# An antibody Fv against a Haliotis phosphatase-like protein

The target was the phosphatidylglycerophosphatase and protein-tyrosine phosphatase 1-like protein from Haliotis, possibly a single domain of it.

Target sequence: MSMFAKIAFYPTVGYTLFMAQVSSRKYYNRINDTVVLGALPIKWILKELTAKESVTALVSVNENFELESLVPSKEDLRQRGIDQLQLPTVDYVGTPSQDNIRRAVDFITKYREKKETVYVHCKAGRTRSSTVVACYLMETYNYTPEQAVDFIKARRPHVWIREKQWNSIRTFYREIHKDPVSG

Starting Fv: VH: EVQLVESGGGLVQPGGSLRLSCAASGFTISDSIIHWVRQAPGKGLEWVAYIRPGAGLTSYADSVKGRFTISADTSKNTAYLQMNSLRAEDTAVYYCARMVFEESPDGLGSFVSYIAYWGQGTLVTVSS VL: DIQMTQSPSSLSASVGDRVTITCRASQSISNDLAWYQQKPGKAPKLLIYSASTLQSGVPSRFSGSRSGTDFTLTISSLQPEDFATYYCQQDYALPYTFGQGTKVEIK

Co-folded model of the target and the binder:
């Protein structure tokens, strides 16, 4: 599995960049005042995100190897004042853990309170990162899972929410609506 | 050596305008956040505005919103505070200050930030 | 806006005394609180950031702690150079806000 993900990595990044040039698919899309959702923030994309979308923080829902060469290092980001929350998540078969979703939602909320913009991403910006954004929308705006996913799809139509992601989103929904006395 | 030097303060009548400058050395303002903080005579500190030039972000306290404009000229490594429609209650020493970013001491990878470097201040007096 | 309520507004103390200053936030601000010292005619000086982390070069007699929305600056043994005004400041949410200040005076 790890070897498959490594072999497919560069072609997938290349495909995502290519489709952004030749189709209606965008490399990234703004979801609301706080969140931009998209693919891997390679150096010139990050420069664009900073200049045009005012991004000051990243939530990286990636395997560690995906961040090693094409994304500016943690130290480079620190020197530019761009924060980063790394939430290691296996591509193709994984979803973020419930603990990592909680960390991501809290991180995004802190930047909402600063009126700044967070870029939430994975490799292609379709599955792992969209799961996080759905959960953020549910907690922040009191959306149902279906409302949150529909809101995202209206802004980034090519997101791909599979059964594992739906299960993770619905689990988070139940946790934030858990009534301590009703069990 | 990190330094911030404010200038442009002085006496102005109500309704008037002033532009304060904050000349930075020892760091690049395009990679930083610059704040203006003011202190009325005998009073406490009040945050006024900030600019994050690299992200094109500004924010203002409600007391100055619509009257003050913060900006930066990265080629001169200088931040500015344009103060219009000045009122007597704007009388204060104005400090510019630099926020720094450090890896969190908890080791979990996120930043902490804090204002570490302050200029000497420049006095603005708004009086008839 | 987040209100930062600082107490006491002033205190008198002798050299060697333990001094405690409290700052309460009107909502949760995580650990996003800093403490500043200011002497007359001077710019503020950072003492503590992230509620409890001591700035480089600040003497170890200064410490900060948090309990919920209550934050405390403690000077374990007051020195002559510590007579000043102290401010807390939250940088959790815009607009950033300061406490009203606590003047520490010689008894």
């Amino acid at each position: 599995m790890s070897m498959f993900a490594k072999i497919a990595f560069y072609p997938t990044v290349g495909y995502t960049l290519f489709m952004a040039q030749v189709s209606s698919r965008k490399y990234y899309n703004r979801i609301n005042d706080t969140v931009v959702l998209g693919a891997l923030p390679i150096k010139w994309i990050l420069k664009e995100l900073t200049a045009k979308e005012s991004v000051t923080a990243l939530v990286s829902v990636n395997e560690n190897f995906e961040l090693e060469s094409l994304v500016p290092s943690k130290e480079d980001l620190r020197q530019r004042g761009i924060d980063q929350l790394q939430l290691p998540t296996v591509d193709y078969v994984g979803t973020p853990s419930q603990d990592n979703i909680r960390r991501a939602v809290d991180f995004i909320t802190k930047y909402r309170e600063k009126k700044e913009t967070v870029y939430v991403h994975c490799k292609a910006g379709r599955t792992r990162s969209s799961t996080v954004v759905a959960c953020y929308l549910m907690e922040t705006y009191n959306y149902t899972p279906e409302q949150a996913v529909d809101f995202i799809k209206a802004r980034r139509p090519h997101v791909w929410i599979r059964e594992k992601q739906w299960n993770s989103i619905r689990t988070f929904y139940r946790e934030i609506h858990k009534d301590p006395v009703s069990g | 050596e990190v330094q911030l030097v404010e200038s442009g303060g002085g006496l102005v009548q109500p309704g008037g305008s002033l532009r304060l400058s904050c000349a930075a050395s020892g760091f690049t303002i395009s990679d930083s956040i610059i704040h203006w903080v003011r202190q009325a005579p005998g009073k406490g500190l009040e945050w006024v505005a900030y600019i994050r030039p690299g992200a094109g972000l500004t924010s203002y306290a409600d007391s100055v919103k619509g009257r003050f404009t913060i900006s930066a000229d990265t080629s001169k490594n200088t931040a500015y505070l344009q103060m219009n429609s000045l009122r007597a209650e704007d009388t204060a020493v104005y400090y510019c200050a630099r926020m720094v970013f450090e890896e969190s001491p908890d080791g979990l990878g996120s930043f902490v930030s804090y204002i570490a470097y302050w200029g000497q201040g420049t006095l603005v007096t708004v009086s008839s | 806006d987040i209100q930062m309520t600082q107490s006491p507004s002033s205190l008198s103390a002798s050299v060697g005394d333990r001094v405690t200053i409290t700052c309460r936030a009107s909502q949760s601000i995580s650990n996003d609180l800093a403490w500043y010292q200011q002497k007359p005619g001077k710019a503020p000086k950072l003492l503590i950031y992230s509620a409890s982390t001591l700035q480089s070069g600040v003497p170890s007699r200064f410490s900060g702690s948090r309990s919920g929305t209550d934050f405390t600056l403690t000077i374990s043994s007051l020195q002559p150079e510590d007579f000043a005004t102290y401010y807390c400041q939250q940088d959790y949410a815009l607009p950033y806000t300061f406490g009203q200040g606590t003047k520490v005076e010689i008894k």

Each chain is numbered sequentially, without an antibody numbering scheme. All structures and effects of sequence changes were inferred from computational predictions, and none was measured.

The starting design sat on the target through three loops. In CDR-H2, heavy-chain Tyr50 and Arg52 bonded to target Glu116, while Ala55 and Leu57 rested on target Ser54. In CDR-H3, heavy-chain Phe101 lay against target Gly81, and Phe111 covered the stretch where the target's Arg78 helix turns into the Asp83 strand. Light-chain residues 91 to 94, in CDR-L3, met a helix end at target Glu113 and Lys114.

Each mutant was built on and compared with the reference, the best design up to that point.

## The Arg78 helix and the Lys114 helix end

The first swap was heavy-chain E103P in CDR-H3, where the glutamate only grazed target Arg78. It was predicted to boost binding, and the mutant became the reference. Pro103 packed against Arg78. Its ring probably offered a surface for the arginine's aliphatic stem while stiffening the loop.

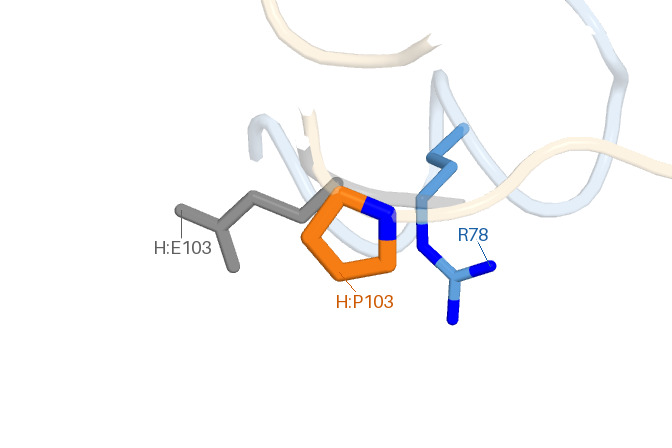
Heavy-chain E103P beside target Arg78, with the old side chain in gray, the new one in orange and the target in blue. Dashes in these pictures mark polar contacts in a single prediction; the text follows the consensus of the predictions, so the two can differ.

Heavy-chain F101D was paired with light-chain A93L. Phe101 had packed on target Gly81 and bonded through its backbone to Arg78, and Ala93 had leaned on target Glu113. The pair was predicted to diminish binding severely and was dropped. The Fv could no longer be placed reliably, so no new contacts could be read. Trading an aromatic face for a charge, or crowding the alanine's site, could each have been responsible.

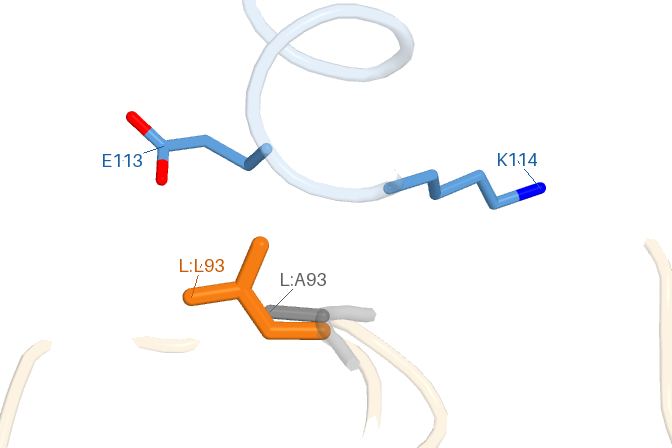
Light-chain A93L with target Glu113 and Lys114.

Light-chain Y96L replaced a CDR-L3 tyrosine that just reached target Lys114. This mutant underperformed in silico and was set aside. Leu96 found no lasting contact, and light-chain Tyr92 lost its backbone hydrogen bond to Lys114. The tyrosine may have helped hold the loop around the lysine, a larger role than its faint contact suggested.

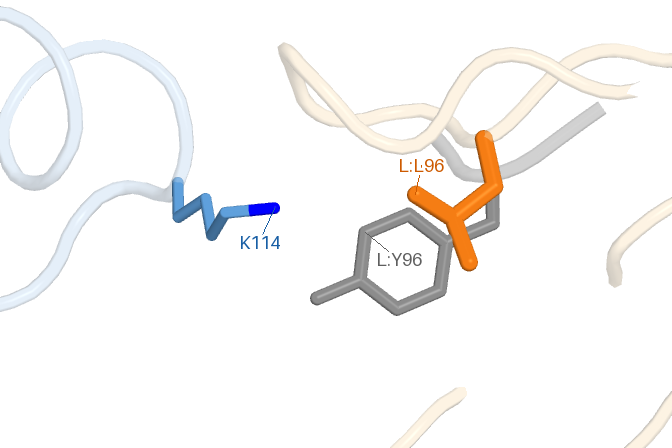
Light-chain Y96L near target Lys114.

## CDR-H3 and the Asp83 strand

Heavy-chain V112E/Y114F changed two late CDR-H3 residues, neither in regular contact with the target. The combination was predicted to be advantageous and was carried forward. The new side chains stayed off the target too, but heavy-chain Leu108 now packed on target Asp106 and heavy-chain Ser110 on target Lys74, while heavy-chain Phe111 lost its backbone bond to target Asp83. A shift in loop shape was the likely cause, though neither swap could be credited alone.

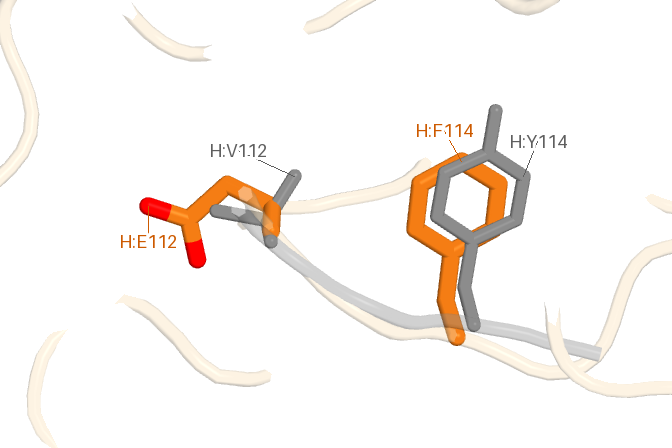
Heavy-chain V112E/Y114F, with no target residue near enough to draw.

Next came heavy-chain S110Y. The serine packed on target Lys74, bonded to Asp83 through both side chain and backbone, and paired backbone to backbone with Gln84. In silico the mutant underperformed, leaving the reference unchanged. Tyr110 kept the Lys74 contact and the backbone bond to Asp83, and heavy-chain Phe111 regained its own, but the side-chain bond and the Gln84 pairing disappeared. In this version of the loop, the ring may have been too bulky to lie close to the strand.

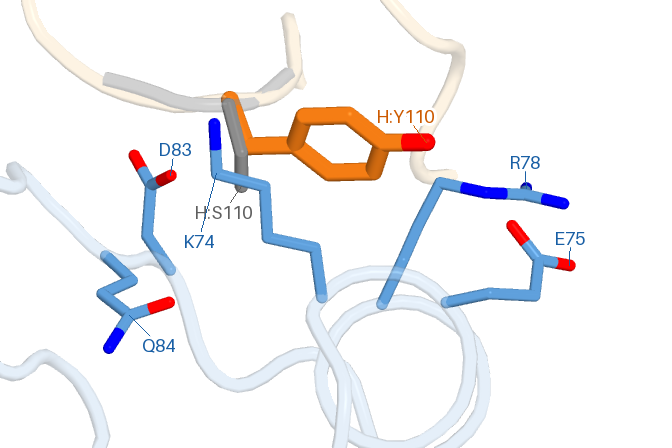
Heavy-chain S110Y among target Lys74, Glu75, Arg78, Asp83 and Gln84.

## Around target Lys114 and Arg80

Light-chain Y92H altered a residue that packed on target Glu113 and bonded through its backbone to Lys114. The swap was predicted to be tolerated but brought no gain, so tyrosine stayed. His92 only brushed target Lys110, Glu113 and Lys114, which suggested that close packing here mattered little.

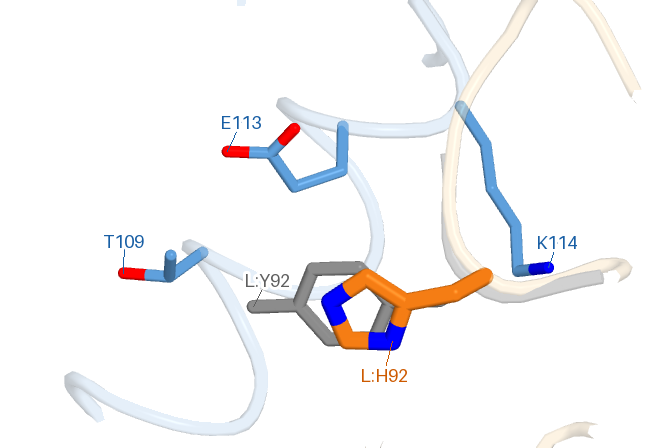
Light-chain Y92H with target Thr109, Glu113 and Lys114.

In heavy-chain M99E/G107P, both original CDR-H3 residues lacked a persistent target contact. The mutant outperformed the reference in silico and took its place. Glu99 lightly touched target Lys114, and Pro107 lightly touched target Lys74. Heavy-chain Asp31 gained packing on target Arg80, as did heavy-chain Phe101 on target Arg78 and Ile82, while heavy-chain Leu108 left target Arg103, Asp106 and Phe107. A negative charge near the lysine and a more rigid loop were both plausible benefits, but their shares could not be separated.

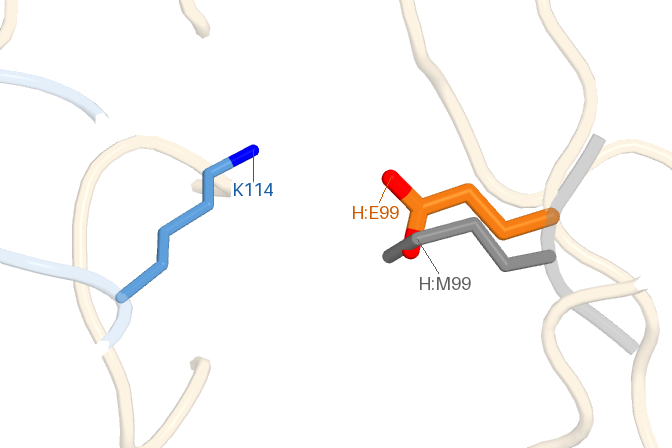
Heavy-chain M99E near target Lys114.

Heavy-chain D31L, in CDR-H1, replaced the aspartate now resting on target Arg80. Predicted binding hardly moved, and the swap was not kept. Leu31 skimmed target Gln79, Arg80 and Gly81, so this peripheral position seemed not to need its charge.

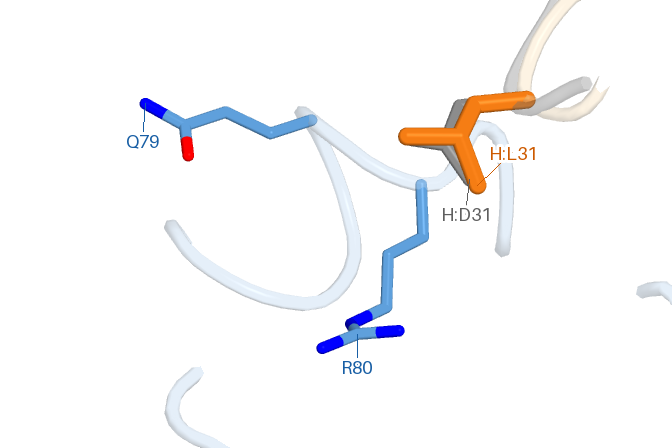
Heavy-chain D31L beside target Gln79 and Arg80.

## The CDR-H3 tip, from target Lys74 to Pro88

Heavy-chain L108Y/S110Y put two tyrosines at the loop tip. Leu108 had paired its backbone with target Gln86 and packed on Gln86 and Pro88. Ser110 by now bonded to target Asp83 and Lys110 and packed on target Phe107. The mutant ran level with the reference in silico and was not adopted. Tyr108 preserved the leucine's contacts and added packing and a hydrogen bond with target Asn64, while Tyr110 kept only the Phe107 packing. The gain at 108 may have offset a cost at 110, or the rearranged loop may have accepted tyrosine more readily than before.

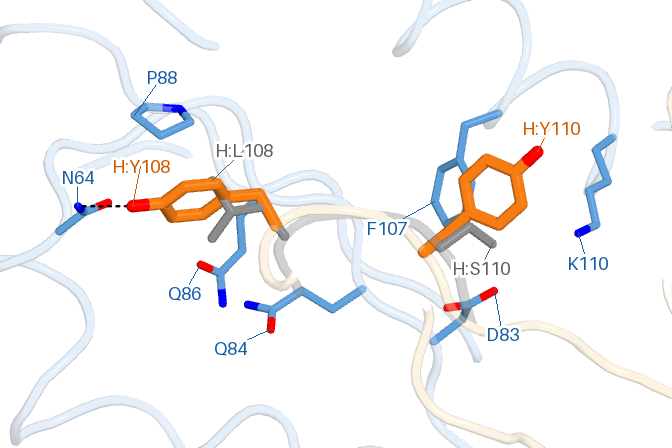
Heavy-chain L108Y/S110Y with target Asn64, Asp83, Gln84, Gln86, Pro88, Phe107 and Lys110.

Heavy-chain F111R exchanged the ring that packed on target Lys74, Arg78 and Asp83, at a position whose backbone bonded to Asp83. It was predicted to be highly damaging and was discarded. Arg111 kept those contacts and added hydrogen bonds and a salt bridge to target Glu75, but placed its positive charge near Arg78. Heavy-chain Phe101 also came off target Asp83, and heavy-chain Pro103 off target Arg78. Repulsion and disturbed packing probably outweighed the new polar bonds.

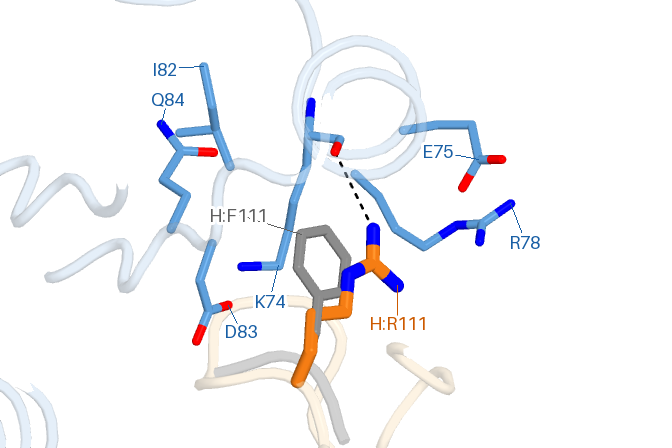
Heavy-chain F111R among target Lys74, Glu75, Arg78, Ile82, Asp83 and Gln84.

Heavy-chain P107F/F111S changed the same phenylalanine along with the proline that grazed target Lys74. The pair was predicted to diminish binding, so both originals remained. The new phenylalanine at 107 likewise only grazed Lys74. Ser111 retained just the backbone bond to target Asp83, and heavy-chain Phe101 slipped off target Ile82 and Asp83. Lost aromatic packing was a likely reason, although removing the proline may have contributed.

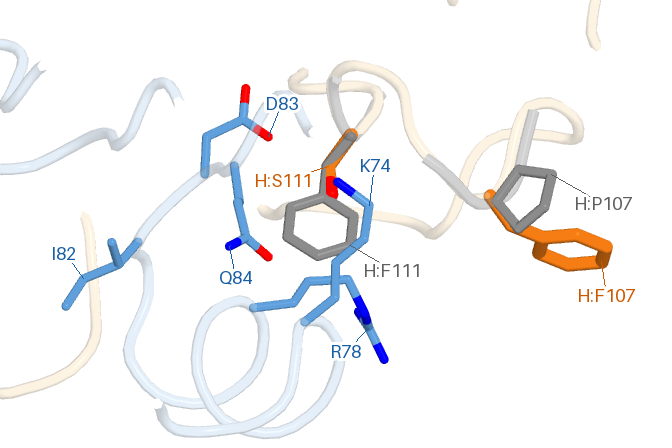
Heavy-chain P107F/F111S with target Lys74, Arg78, Ile82, Asp83 and Gln84.

Heavy-chain P103Q/L108R replaced the proline on target Arg78 and the leucine on target Gln86 and Pro88. These swaps were predicted to be tolerated, without displacing the reference. Gln103 made only slight contact with target Lys74 and Arg78. Arg108 held the backbone pairing and packing and added hydrogen bonds to target Asn64 and Gln86, while heavy-chain Ser110 lost its bonds to target Asp83 and Lys110. Gains and losses may have cancelled.

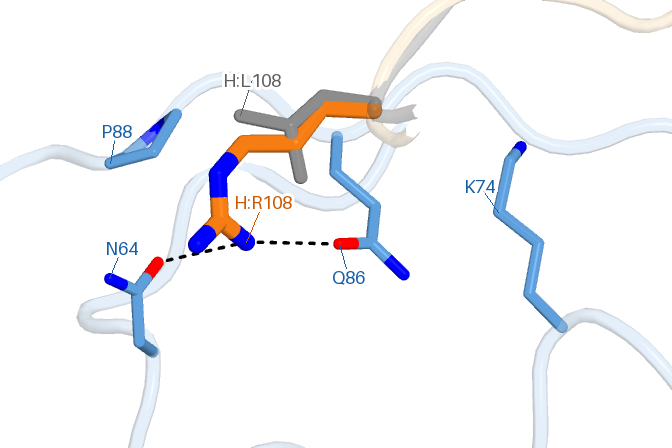
Heavy-chain L108R with target Asn64, Lys74, Gln86 and Pro88.

## CDR-H2, CDR-L3 and the aromatic residues of CDR-H3

Heavy-chain L57I/F111W combined a swap at the leucine touching target Ser54 and Glu116 with another at the ring on target Lys74, Arg78 and Asp83. The mutant underperformed in silico and went no further. Ile57 reached only Ser54. Trp111 reproduced the phenylalanine's contacts, but heavy-chain Phe101 lost target Asp83, as in both earlier mutants at 111. The larger ring may have unsettled its neighbor, though the missing Glu116 contact could also have been responsible.

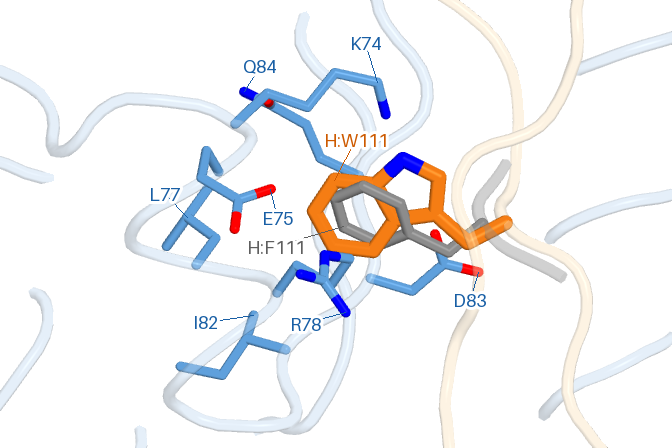
Heavy-chain F111W among target Lys74, Glu75, Leu77, Arg78, Ile82, Asp83 and Gln84.

Light-chain Y92I/L94W involved the tyrosine on target Glu113 and the leucine that paired its backbone with Glu113 and packed on Lys114. The predicted effect was neutral, and neither swap was retained. Ile92 scarcely touched Lys114, and light-chain Ala93 came off Glu113. Trp94 still packed on Lys114 and bonded to its backbone, perhaps compensating for the lost Glu113 contacts.

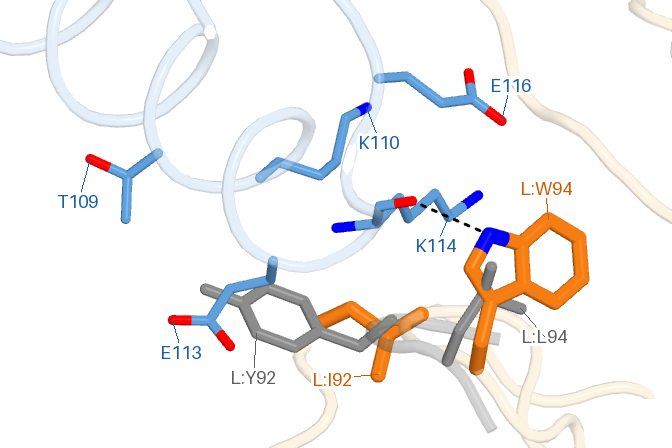
Light-chain Y92I/L94W with target Thr109, Lys110, Glu113, Lys114 and Glu116.

Heavy-chain F101Y was joined by light-chain A93S. Phe101 lay across target Arg78, Gly81, Ile82 and Asp83, and Ala93 against target Glu113. In silico the mutant matched the reference, which stayed in place. Tyr101 kept every contact and added a hydrogen bond to target Tyr111, and Ser93 bonded to the side chain and backbone of Glu113. The new bonds may merely have replaced bonds to water. Unlike F101D/A93L, this pair preserved a ring at 101 and a small residue at 93.

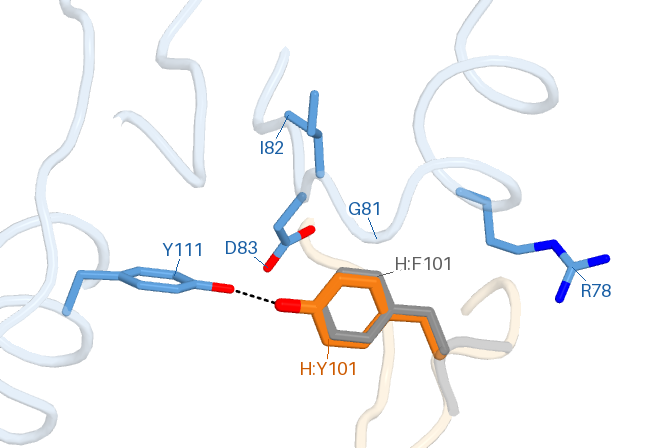
Heavy-chain F101Y with target Arg78, Gly81, Ile82, Asp83 and Tyr111.

Heavy-chain R52Y was combined with light-chain Y96S. Arg52 formed a salt bridge with target Glu116, bonded to the Gly81 backbone and packed on Thr56. Tyr96 by now packed on and hydrogen-bonded to target Lys114. The pair was predicted to be very damaging and was rejected. The Fv moved to a different pose, with Tyr52 against target Tyr15, Met19, Ile42 and Ile45, and Ser96 off the target. Removing two anchors together probably undid the original fit, though the cost of each was unresolved.

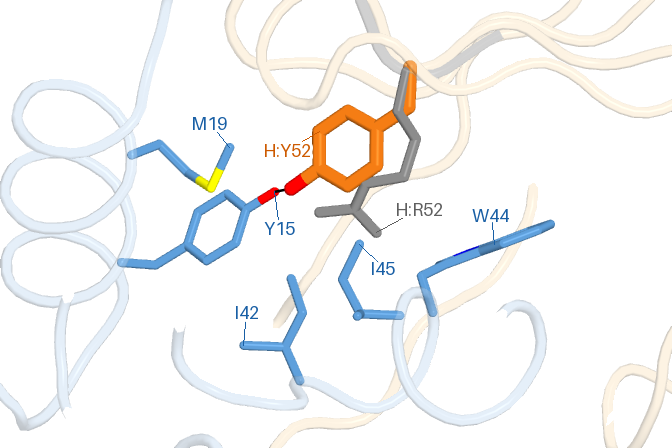
Heavy-chain R52Y, with the old binder laid onto the new pose, near target Tyr15, Met19, Ile42, Trp44 and Ile45.

## The resulting design and the target's preferences

The best design carried heavy-chain M99E/E103P/G107P/V112E/Y114F, all in CDR-H3, with the light chain unchanged. It far outperformed the start in silico, and its interface was modelled with confidence.

Final Fv: VH: EVQLVESGGGLVQPGGSLRLSCAASGFTISDSIIHWVRQAPGKGLEWVAYIRPGAGLTSYADSVKGRFTISADTSKNTAYLQMNSLRAEDTAVYYCAREVFEPSPDPLGSFESFIAYWGQGTLVTVSS VL: DIQMTQSPSSLSASVGDRVTITCRASQSISNDLAWYQQKPGKAPKLLIYSASTLQSGVPSRFSGSRSGTDFTLTISSLQPEDFATYYCQQDYALPYTFGQGTKVEIK

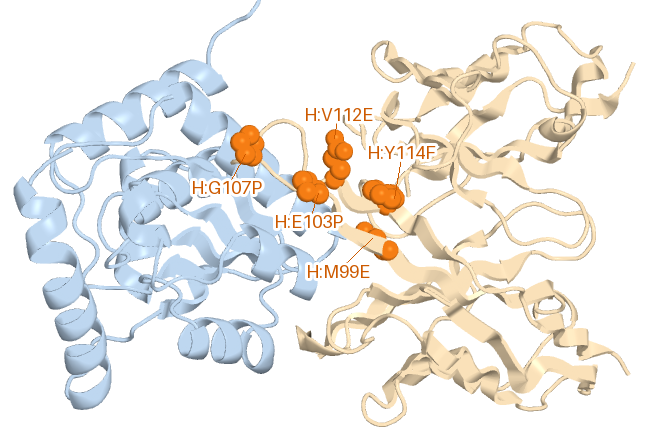
The final complex, with the target in pale blue, the binder in pale orange and side chains that differ from the start as orange spheres.

The predictions favored uncharged rings against the target surface from Lys74 to Asp83: phenylalanine at heavy-chain 111 and phenylalanine or tyrosine at 101. Heavy-chain 108 paired its backbone with target Gln86 whether it held leucine, tyrosine or arginine, and serine was the safer choice at 110. Prolines at heavy-chain 103 and 107, glutamates at 99 and 112 and phenylalanine at 114 belonged to the favored loop, although only Pro103 was shown to help by itself.

Elsewhere, the models favored keeping heavy-chain Arg52, Tyr50 and Leu57 around target Glu116, light-chain Tyr96 on target Lys114, and a small residue at light-chain 93. Heavy-chain 31 and light-chain 92 and 94 were more permissive. The clearest things to avoid were a positive charge at heavy-chain 111 and removal of the light-chain Tyr96 ring. Extra hydrogen bonds alone did not reliably improve predicted binding.